# Interface substitutions in a minibinder against a Haematospirillum YbjN domain-containing protein

Target, a YbjN domain-containing protein from Haematospirillum: MPAIAADEPFTEDSIDHPINRIERLATRNAWIFERRSETEAAVQIPGQWGSWCLYLVLARELDVLHLSCTFDMKIPDDAKERVLELLVLLNERCWIGHFTIWLDEGIPMFRHTLLAPELTVTDNTVEDMIDIAVAECERVFPAFRFVLEEGMDARRAIDACLFDVAGAA

Starting design, a 68-residue minibinder: MSLRYQKFLVSYYAIIDLKFRIWLAERELNELIGSGAPEEEIQKTIKKIEDLKKALKEEEEINEDLAQ

In silico complex, binder last:
């Protein structure tokens, strides 16, 4: 039965190794890529609002692929309470992953972990994880700017950011 | 899941965070050096990297103990 052959083990030298797949994707898109270990990669992706820095980890002990993506911004101390409210409201609308913040540094980020205990991670799955992370971050970044720069309350910032105002016109 | 395994997971997550923070700080340092930033700013970033690496080593020791 050919369907069972798709469960081949990962190796560092294998073209199917998840880190190698991330490297190929980064090369194809001319992204900055650094292999941090046999199971860890860092990627920098240009975006509309700045650069997205991603860290991807294949945690073999846990059978997961983990992604963290930092925003290219720093939240000043006097805005942190408003940003915490914004994070809660954004997460109500987040279908995969979640937004959080390194409070000590004031750096917001998106995080997602995919369970893969018996499945080989494909190029499509890895690419989809990265695409979703970047797309979600791109979509919500302006809400952070509205709160920080315009003093907008979190709910108004989300409404202004997530609705194309075409319905309001 | 056992309490020990739950602590292992939390520790593993902290390790990932520290590694990511180190990578970001190393990139910041390279940019500062390449742009000729003030020495004070460069030294602050070096200190940040050293502190993060110390924290990472401590967390890795905790994680190894939890994995046994």
């Amino acid at each position: 039965m050919p369907a069972i052959a798709a469960d081949e083990p990962f190796t560092e030298d294998s073209i199917d190794h998840p880190i190698n797949r991330i490297e190929r994707l980064a090369t194809r898109n001319a992204w900055i890529f650094e292999r941090r270990s046999e199971t860890e990669a860092a990627v920098q992706i240009p975006g509309q609002w700045g650069s997205w820095c991603l860290y991807l980890v294949l945690a073999r002990e846990l059978d997961v692929l983990h992604l963290s993506c930092t925003f290219d911004m720093k939240i000043p101390d006097d805005a942190k309470e408003r940003v915490l409210e914004l994070l809660v409201l954004l997460n109500e609308r987040c279908w995969i992953g979640h937004f959080t913040i390194w409070l000590d540094e004031g750096i917001p980020m998106f995080r997602h972990t995919l369970l893969a205990p018996e499945l080989t991670v494909t190029d499509n799955t890895v690419e989809d994880m990265i695409d979703i992370a970047v797309a979600e971050c791109e979509r919500v970044f302006p809400a952070f700017r509205f709160v920080l720069e315009e003093g907008m309350d979190a709910r108004r910032a989300i409404d202004a950011c997530l609705f194309d105002v075409a319905g309001a016109a | 899941m056992s309490l020990r395994y739950q602590k292992f997971l939390v520790s593993y997550y902290a390790i990932i965070d520290l590694k990511f923070r180190i990578w970001l700080a190393e990139r910041e340092l390279n940019e500062l050096i390449g742009s000729g930033a003030p020495e004070e700013e460069i030294q602050k970033t070096i200190k940040k990297i050293e502190d993060l690496k110390k924290a990472l080593k401590e967390e890795e020791e905790i994680n190894e103990d939890l994995a046994q």

The site comprised several target strands and neighbouring loops, crossed by the binder's first helix. The early turns of this helix lay against the target's Glu61–Leu62 loop, the middle covered Cys53, Tyr55, Val57 and Trp102, and the later turns reached Glu34 and Arg36. Below, residues numbered up to 31 belong to this binder helix, and all higher numbers to the target.

All structures and outcomes were computational predictions, and none was tested experimentally. Each trial was compared with its parent, the best design up to that point.

## The helix across the strands and loops

Trial 1 made D17Y. Binder Asp17 had hydrogen-bonded to and rested against target Trp102, and formed a salt bridge with Arg111. The modelled interaction became much weaker. The binder adopted another pose, with Tyr17 against Glu40, Val57 and Ala59 and hydrogen-bonded to Glu61, suggesting that the small carboxylate had helped to position the helix.

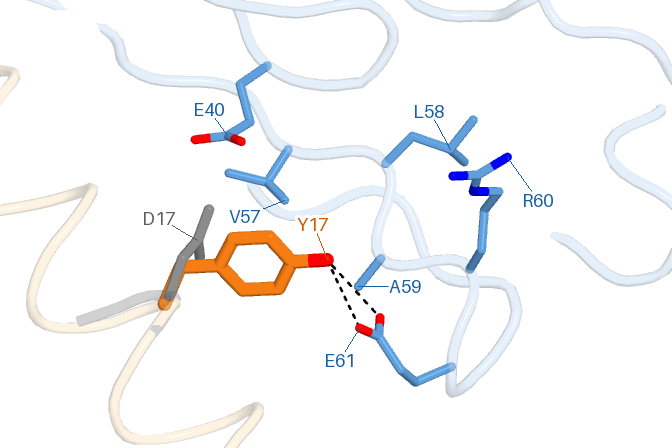
D17Y near target Glu40, Val57, Ala59 and Glu61, with the parent overlaid on the new pose (old side chain gray, new orange, target residues blue). These views use one predicted model apiece and draw its polar contacts as dashes; some don't hold up in repeat predictions, and the text doesn't count them.

In trial 2, F8W/Y12R replaced two aromatics that touched target Glu61 and Leu62; Tyr12 also contacted Ala59 and hydrogen-bonded to Glu61. The pair was expected to reduce affinity greatly. In an altered pose, Trp8 met Glu105 and Ile107, while Arg12 lay on Trp102 and paired with Glu105. The original rings may have kept this end of the helix on its loop.

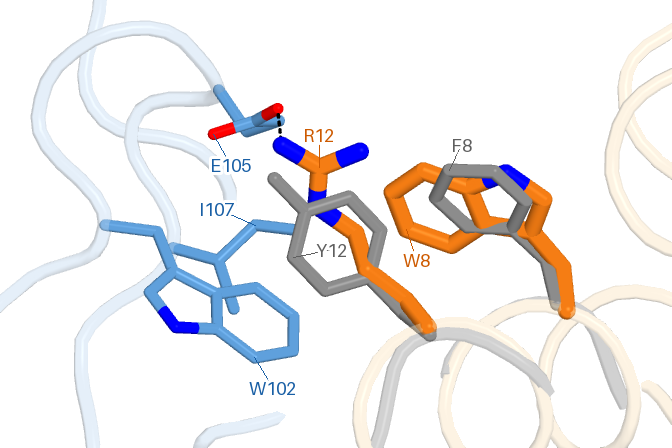
F8W/Y12R near target Trp102, Glu105 and Ile107, with the parent overlaid on the new pose.

Trial 3, F20Y, added a hydroxyl to a ring nestled among target Cys53, Leu54, Tyr55, Ser68, Thr70 and Trp102. Predicted affinity fell sharply. The binder could not be placed reliably, possibly because the pocket offered the hydroxyl neither room nor a suitable partner.

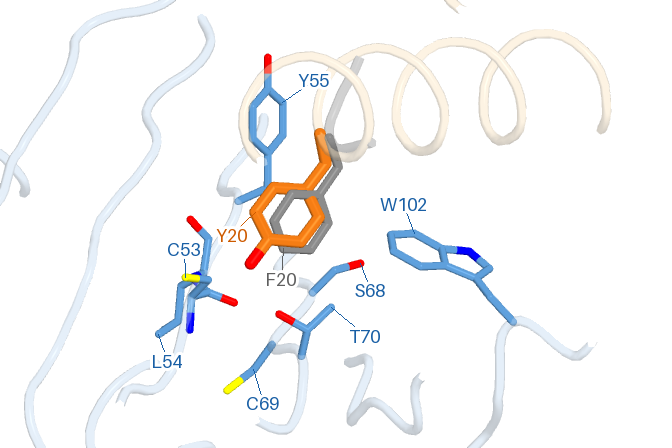
F20Y overlaid on the parent's pose, among target Cys53, Tyr55, Ser68, Thr70 and Trp102.

Trial 4 combined Y5K/R21F. Binder Tyr5 had touched target Leu62, and Arg21 had lain on Trp102 while forming salt bridges with Asp104 and Glu105. The result was a far weaker modelled interaction. No dependable pose emerged; lost charge pairing was a plausible cause, although the two substitutions could not be separated.

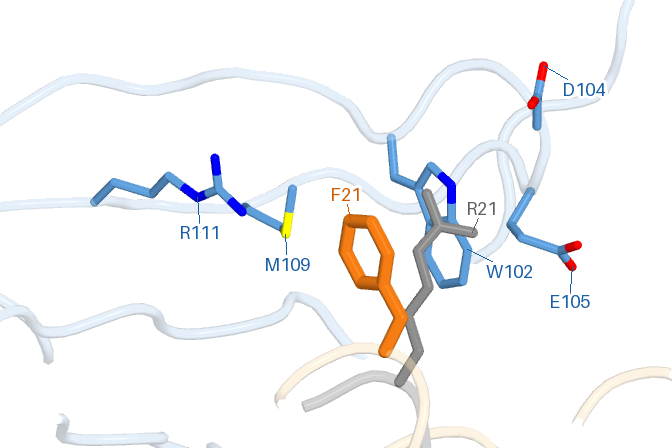
R21F with target Trp102, Asp104 and Glu105.

E26Q, in trial 5, neutralized the binder glutamate that paired with target Arg36. This was expected to reduce affinity substantially. The pose changed and Gln26 found no lasting partner, so the salt bridge may have helped to orient this parent.

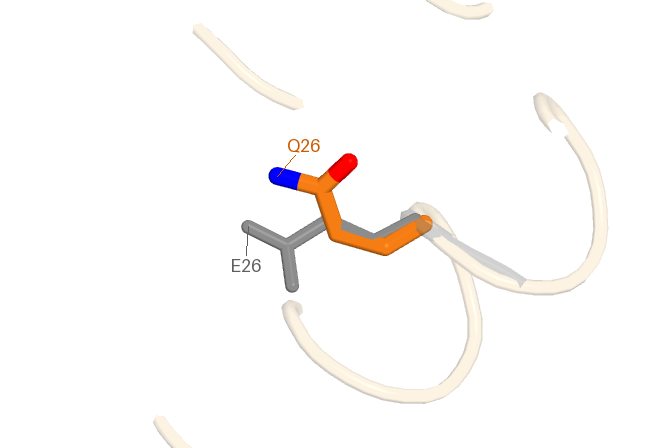
E26Q with the parent overlaid on the new pose and no target residue near enough to draw.

Trial 6 introduced L9M/I16M, where Leu9 had touched target Leu62 and Ile16 had touched Val57. Predicted affinity was essentially unchanged, and the parent was retained. Both methionines kept those contacts and Met16 also reached His66, indicating that flexible apolar side chains of similar size were probably tolerated here.

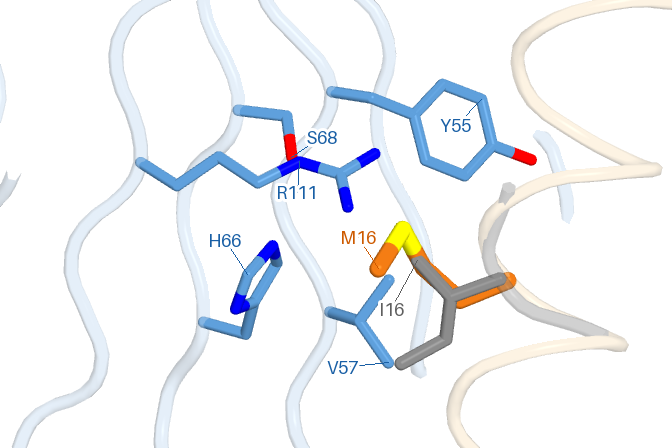
I16M with target Tyr55, Val57 and His66.

In trial 7, K19Q replaced a lysine that lay against target Glu40 and Tyr55 and formed a salt bridge with the former. The modelled interaction weakened. Gln19 still touched both and hydrogen-bonded to Glu40, but a neutral amide apparently did not make up for the ion pair.

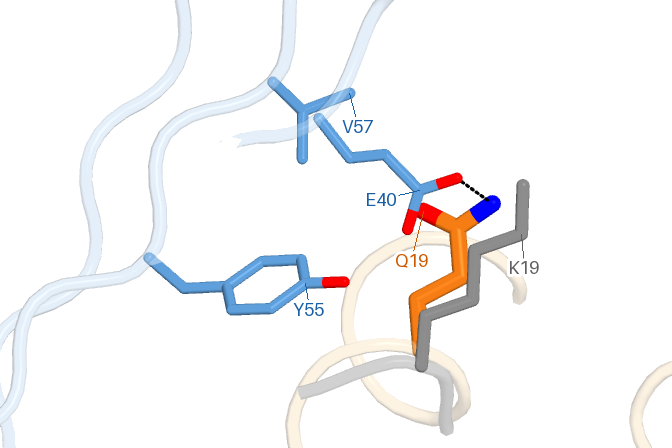
K19Q with target Glu40, Tyr55 and Val57.

Trial 8 made R21F/I22S, changing the arginine that engaged target Trp102, Asp104 and Glu105 and an isoleucine that only grazed Arg36. A large loss of affinity was predicted. Phe21 contacted Trp102 and Met109 without the salt bridges, and Ser22 made no stable contact. Binder Asp17 lost its hydrogen bond to Trp102, and Phe20 and Leu24 no longer rested against that residue, suggesting a wider disturbance around the indole.

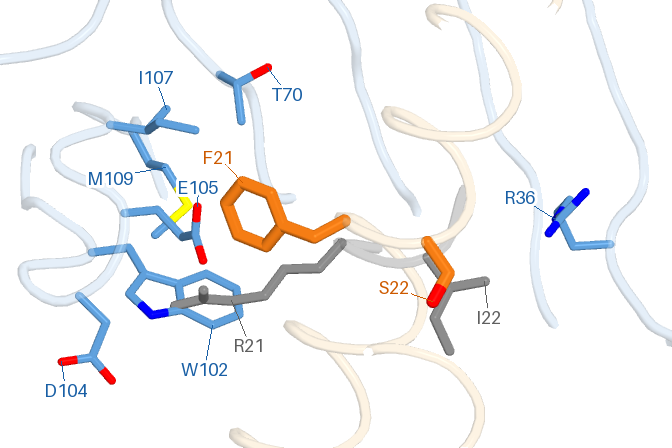
R21F/I22S with target Arg36, Trp102, Asp104, Glu105 and Met109.

## The early helical turns, near target Leu62 and His66

Trial 9, F8W/Y12W, enlarged both binder rings that lay on the target's Glu61–Leu62 loop. The modelled interaction became far weaker. Without a reliable pose the cause remained uncertain, although both trials at these positions had introduced Trp8 and removed the tyrosine hydrogen bond to Glu61.

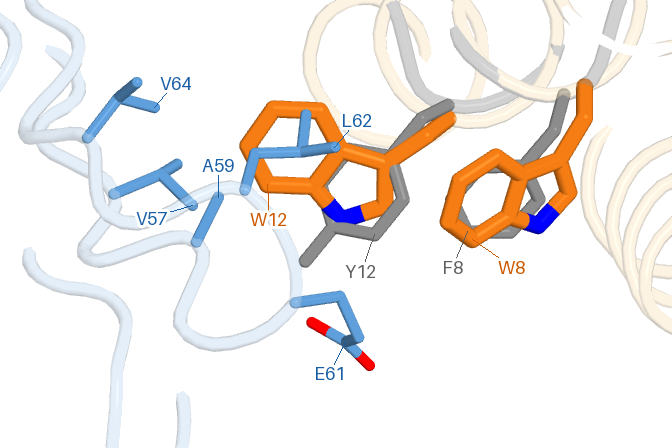
F8W/Y12W overlaid on the parent's pose, beside target Ala59, Glu61 and Leu62.

In trial 10, Y13Q replaced a tyrosine that touched target His66. The substitution was expected to enhance affinity, and this variant became the parent. Gln13 lay against Arg111, while binder Arg21 gained packing with Glu105 and Trp23 lost contact with Tyr55. A smaller, polar side chain may have fitted better beside the salt bridge between binder Asp17 and target Arg111.

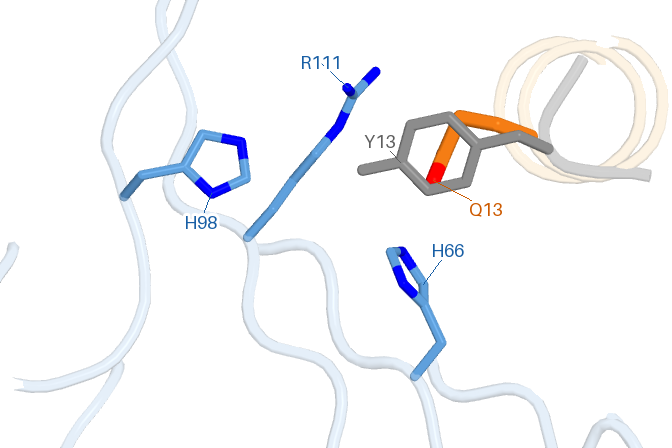
Y13Q with target His66, His98 and Arg111.

## The central pocket and its flanks

Trial 11 applied I16Y/F20I to the new parent, in which Ile16 touched target Val57 and His66 and Phe20 occupied the central pocket. Predicted affinity declined. Tyr16 contacted Glu40 and Val57, while Ile20 reached only Tyr55 and Trp102. The shorter, branched side chain probably underfilled the pocket, although Tyr16 may also have contributed.

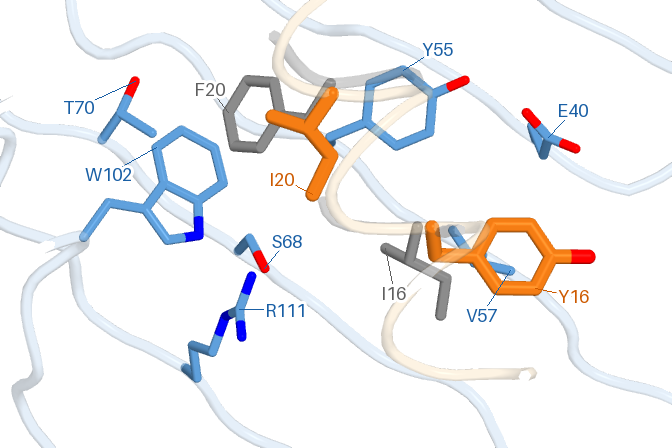
I16Y/F20I with target Glu40, Tyr55, Val57 and Trp102.

L9D/E26P, in trial 12, replaced the leucine on target Leu62 and the glutamate paired with Arg36. The modelled interaction grew weaker. Neither new residue held a target contact, although binder Glu28 gained a salt bridge to Lys74 while approaching the like-charged Glu105. Aspartate is a poor partner for leucine and proline tends to disrupt helices, so either could have been responsible.

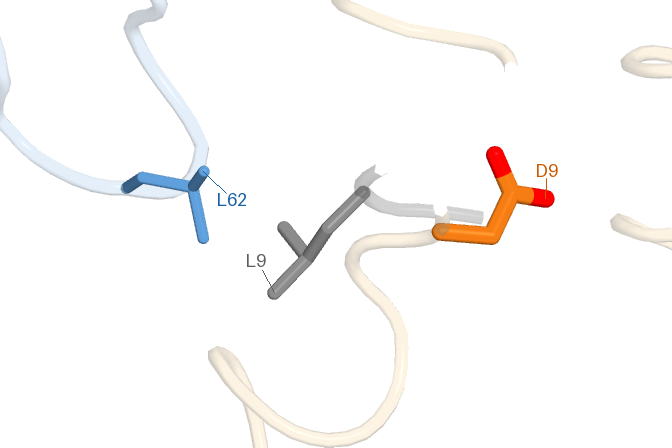
L9D with target Leu62.

Trial 13 combined F20I/E26P, altering both the pocket residue and the partner of target Arg36. This was expected to reduce affinity. Ile20 again touched only Tyr55 and Trp102, Pro26 had no persistent partner, and binder Leu24 lost Trp102. Poorer filling and the missing salt bridge were both plausible causes.

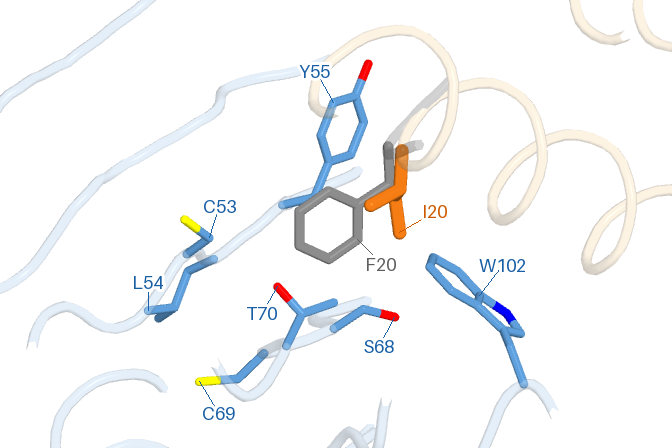
F20I with target Cys53, Tyr55, Ser68, Thr70 and Trp102.

Trial 14, F20W/L24Y, enlarged the pocket phenylalanine and a leucine that touched target Cys53 and Trp102. The modelled interaction weakened greatly. Trp20 kept all the pocket contacts and Tyr24 met Thr70, Trp102 and Ile107, but binder Gln13, Ile16 and Asp17 lost packing against Arg111, His66 and Trp102, respectively. The combined bulk may have prevented the preceding turns from seating closely.

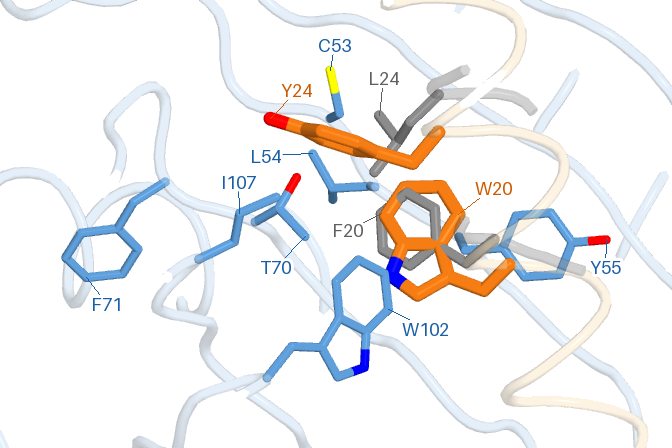
F20W/L24Y with target Cys53, Tyr55, Thr70, Trp102 and Ile107.

## The polar rim

Trial 15 made R27L/E31K. Binder Arg27 had touched target Ile32 and hydrogen-bonded to Gln44, whereas Glu31 had no regular partner. The modelled interaction became stronger, and both substitutions were carried forward. Leu27 rested on Gln44, Lys31 remained unengaged, and binder Trp23 gained contacts with Gln44 and Tyr55. Leucine may have let the tryptophan settle more closely, but an effect of the charge reversal at position 31 could not be excluded.

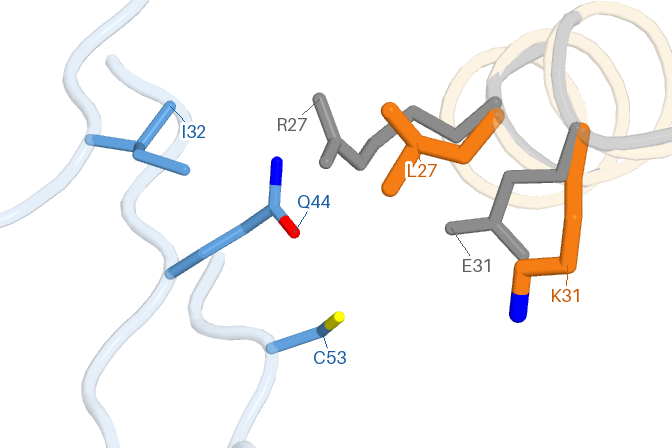
R27L/E31K with target Ile32, Gln44 and Cys53.

In trial 16, L9K/R21Y replaced the leucine on target Leu62 and the arginine that lay against Trp102 and Glu105 and paired with Asp104. Lower affinity was predicted. Lys9 still touched Leu62, and Tyr21 hydrogen-bonded to Lys74 and Glu105 while contacting Trp102 and Ile107. These gains apparently did not offset losing the salt bridge, the Asp17 hydrogen bond to Trp102, and the Phe20 contacts with Leu54 and Trp102.

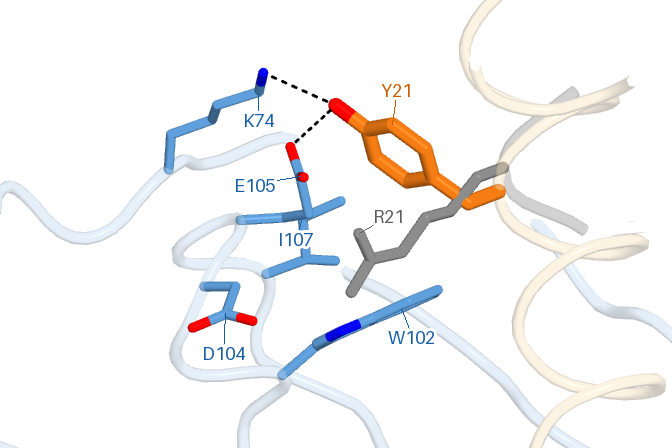
R21Y with target Lys74, Trp102, Asp104 and Glu105.

Trial 17 introduced I16Q/K19E. Binder Ile16 had contacted target Val57 and His66, and Lys19 had lain on Tyr55 and paired with Glu40. The pair was expected to reduce affinity sharply. Gln16 kept only Val57, Glu19 stayed on Tyr55 but faced the like charge of Glu40, and binder Phe20 lost Cys53 and Leu54. Repulsion would fit the milder effect of neutral K19Q, although the polar Gln16 may have added to the cost.

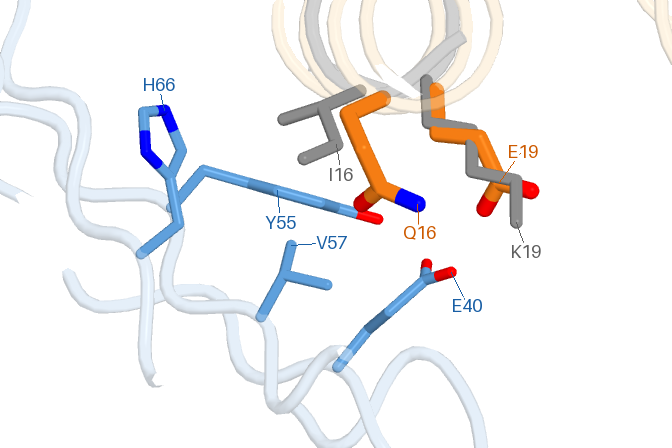
I16Q/K19E with target Glu40, Tyr55, Val57 and His66.

N30R, in trial 18, changed a binder asparagine with no consistent target contact. The modelled interaction stayed about as strong, and the parent was kept. Arg30 formed a salt bridge with target Glu34 but also approached Arg36, so attraction and repulsion may have cancelled.

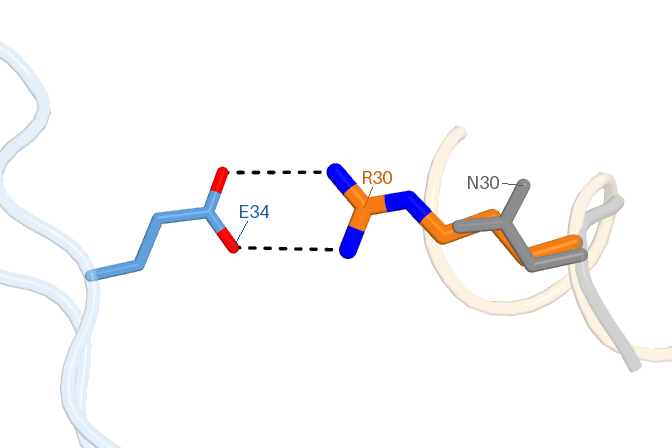
N30R with target Glu34.

## The interface as a whole

The best design came from trial 15 and carried Y13Q/R27L/E31K: MSLRYQKFLVSYQAIIDLKFRIWLAELELNKLIGSGAPEEEIQKTIKKIEDLKKALKEEEEINEDLAQ

Its interface was predicted with confidence, and its modelled interaction was far stronger than that of the starting design.

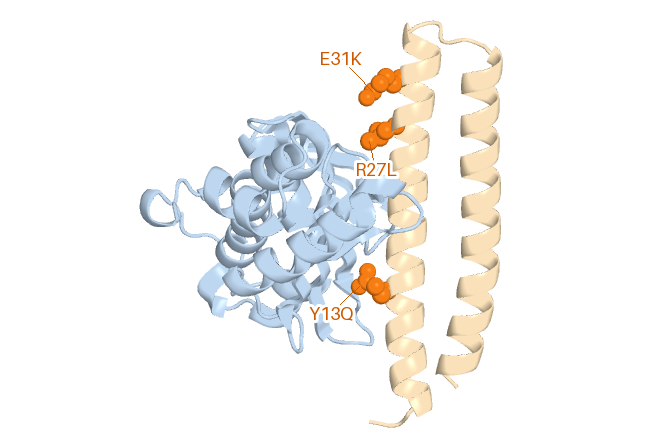
The final complex, with the target in pale blue, the binder in pale orange and the Y13Q/R27L/E31K side chains as orange spheres.

The predictions favored a helix with a closely fitted apolar centre: Phe20 in the pocket lined by target Tyr55 and Trp102, flanked by Trp23 and Leu24. Medium-sized apolar residues suited positions 9 and 16, with Tyr12 on the target's Glu61–Leu62 loop, although none of these was varied alone and Trp23 was never varied. Around this centre they favored complementary charges, with binder Asp17 facing target Arg111, Lys19 facing Glu40, Arg21 facing Asp104 and Glu26 facing Arg36. Glutamine was preferred to tyrosine at position 13, as was Leu27 with Lys31 to the original pair.

The predictions disfavored removing those ion pairs or adding a hydroxyl to Phe20. Judged from paired substitutions, they also disfavored a smaller or larger residue at position 20, an aromatic at 21, proline at 26, and tryptophan at 8 with replacement of Tyr12.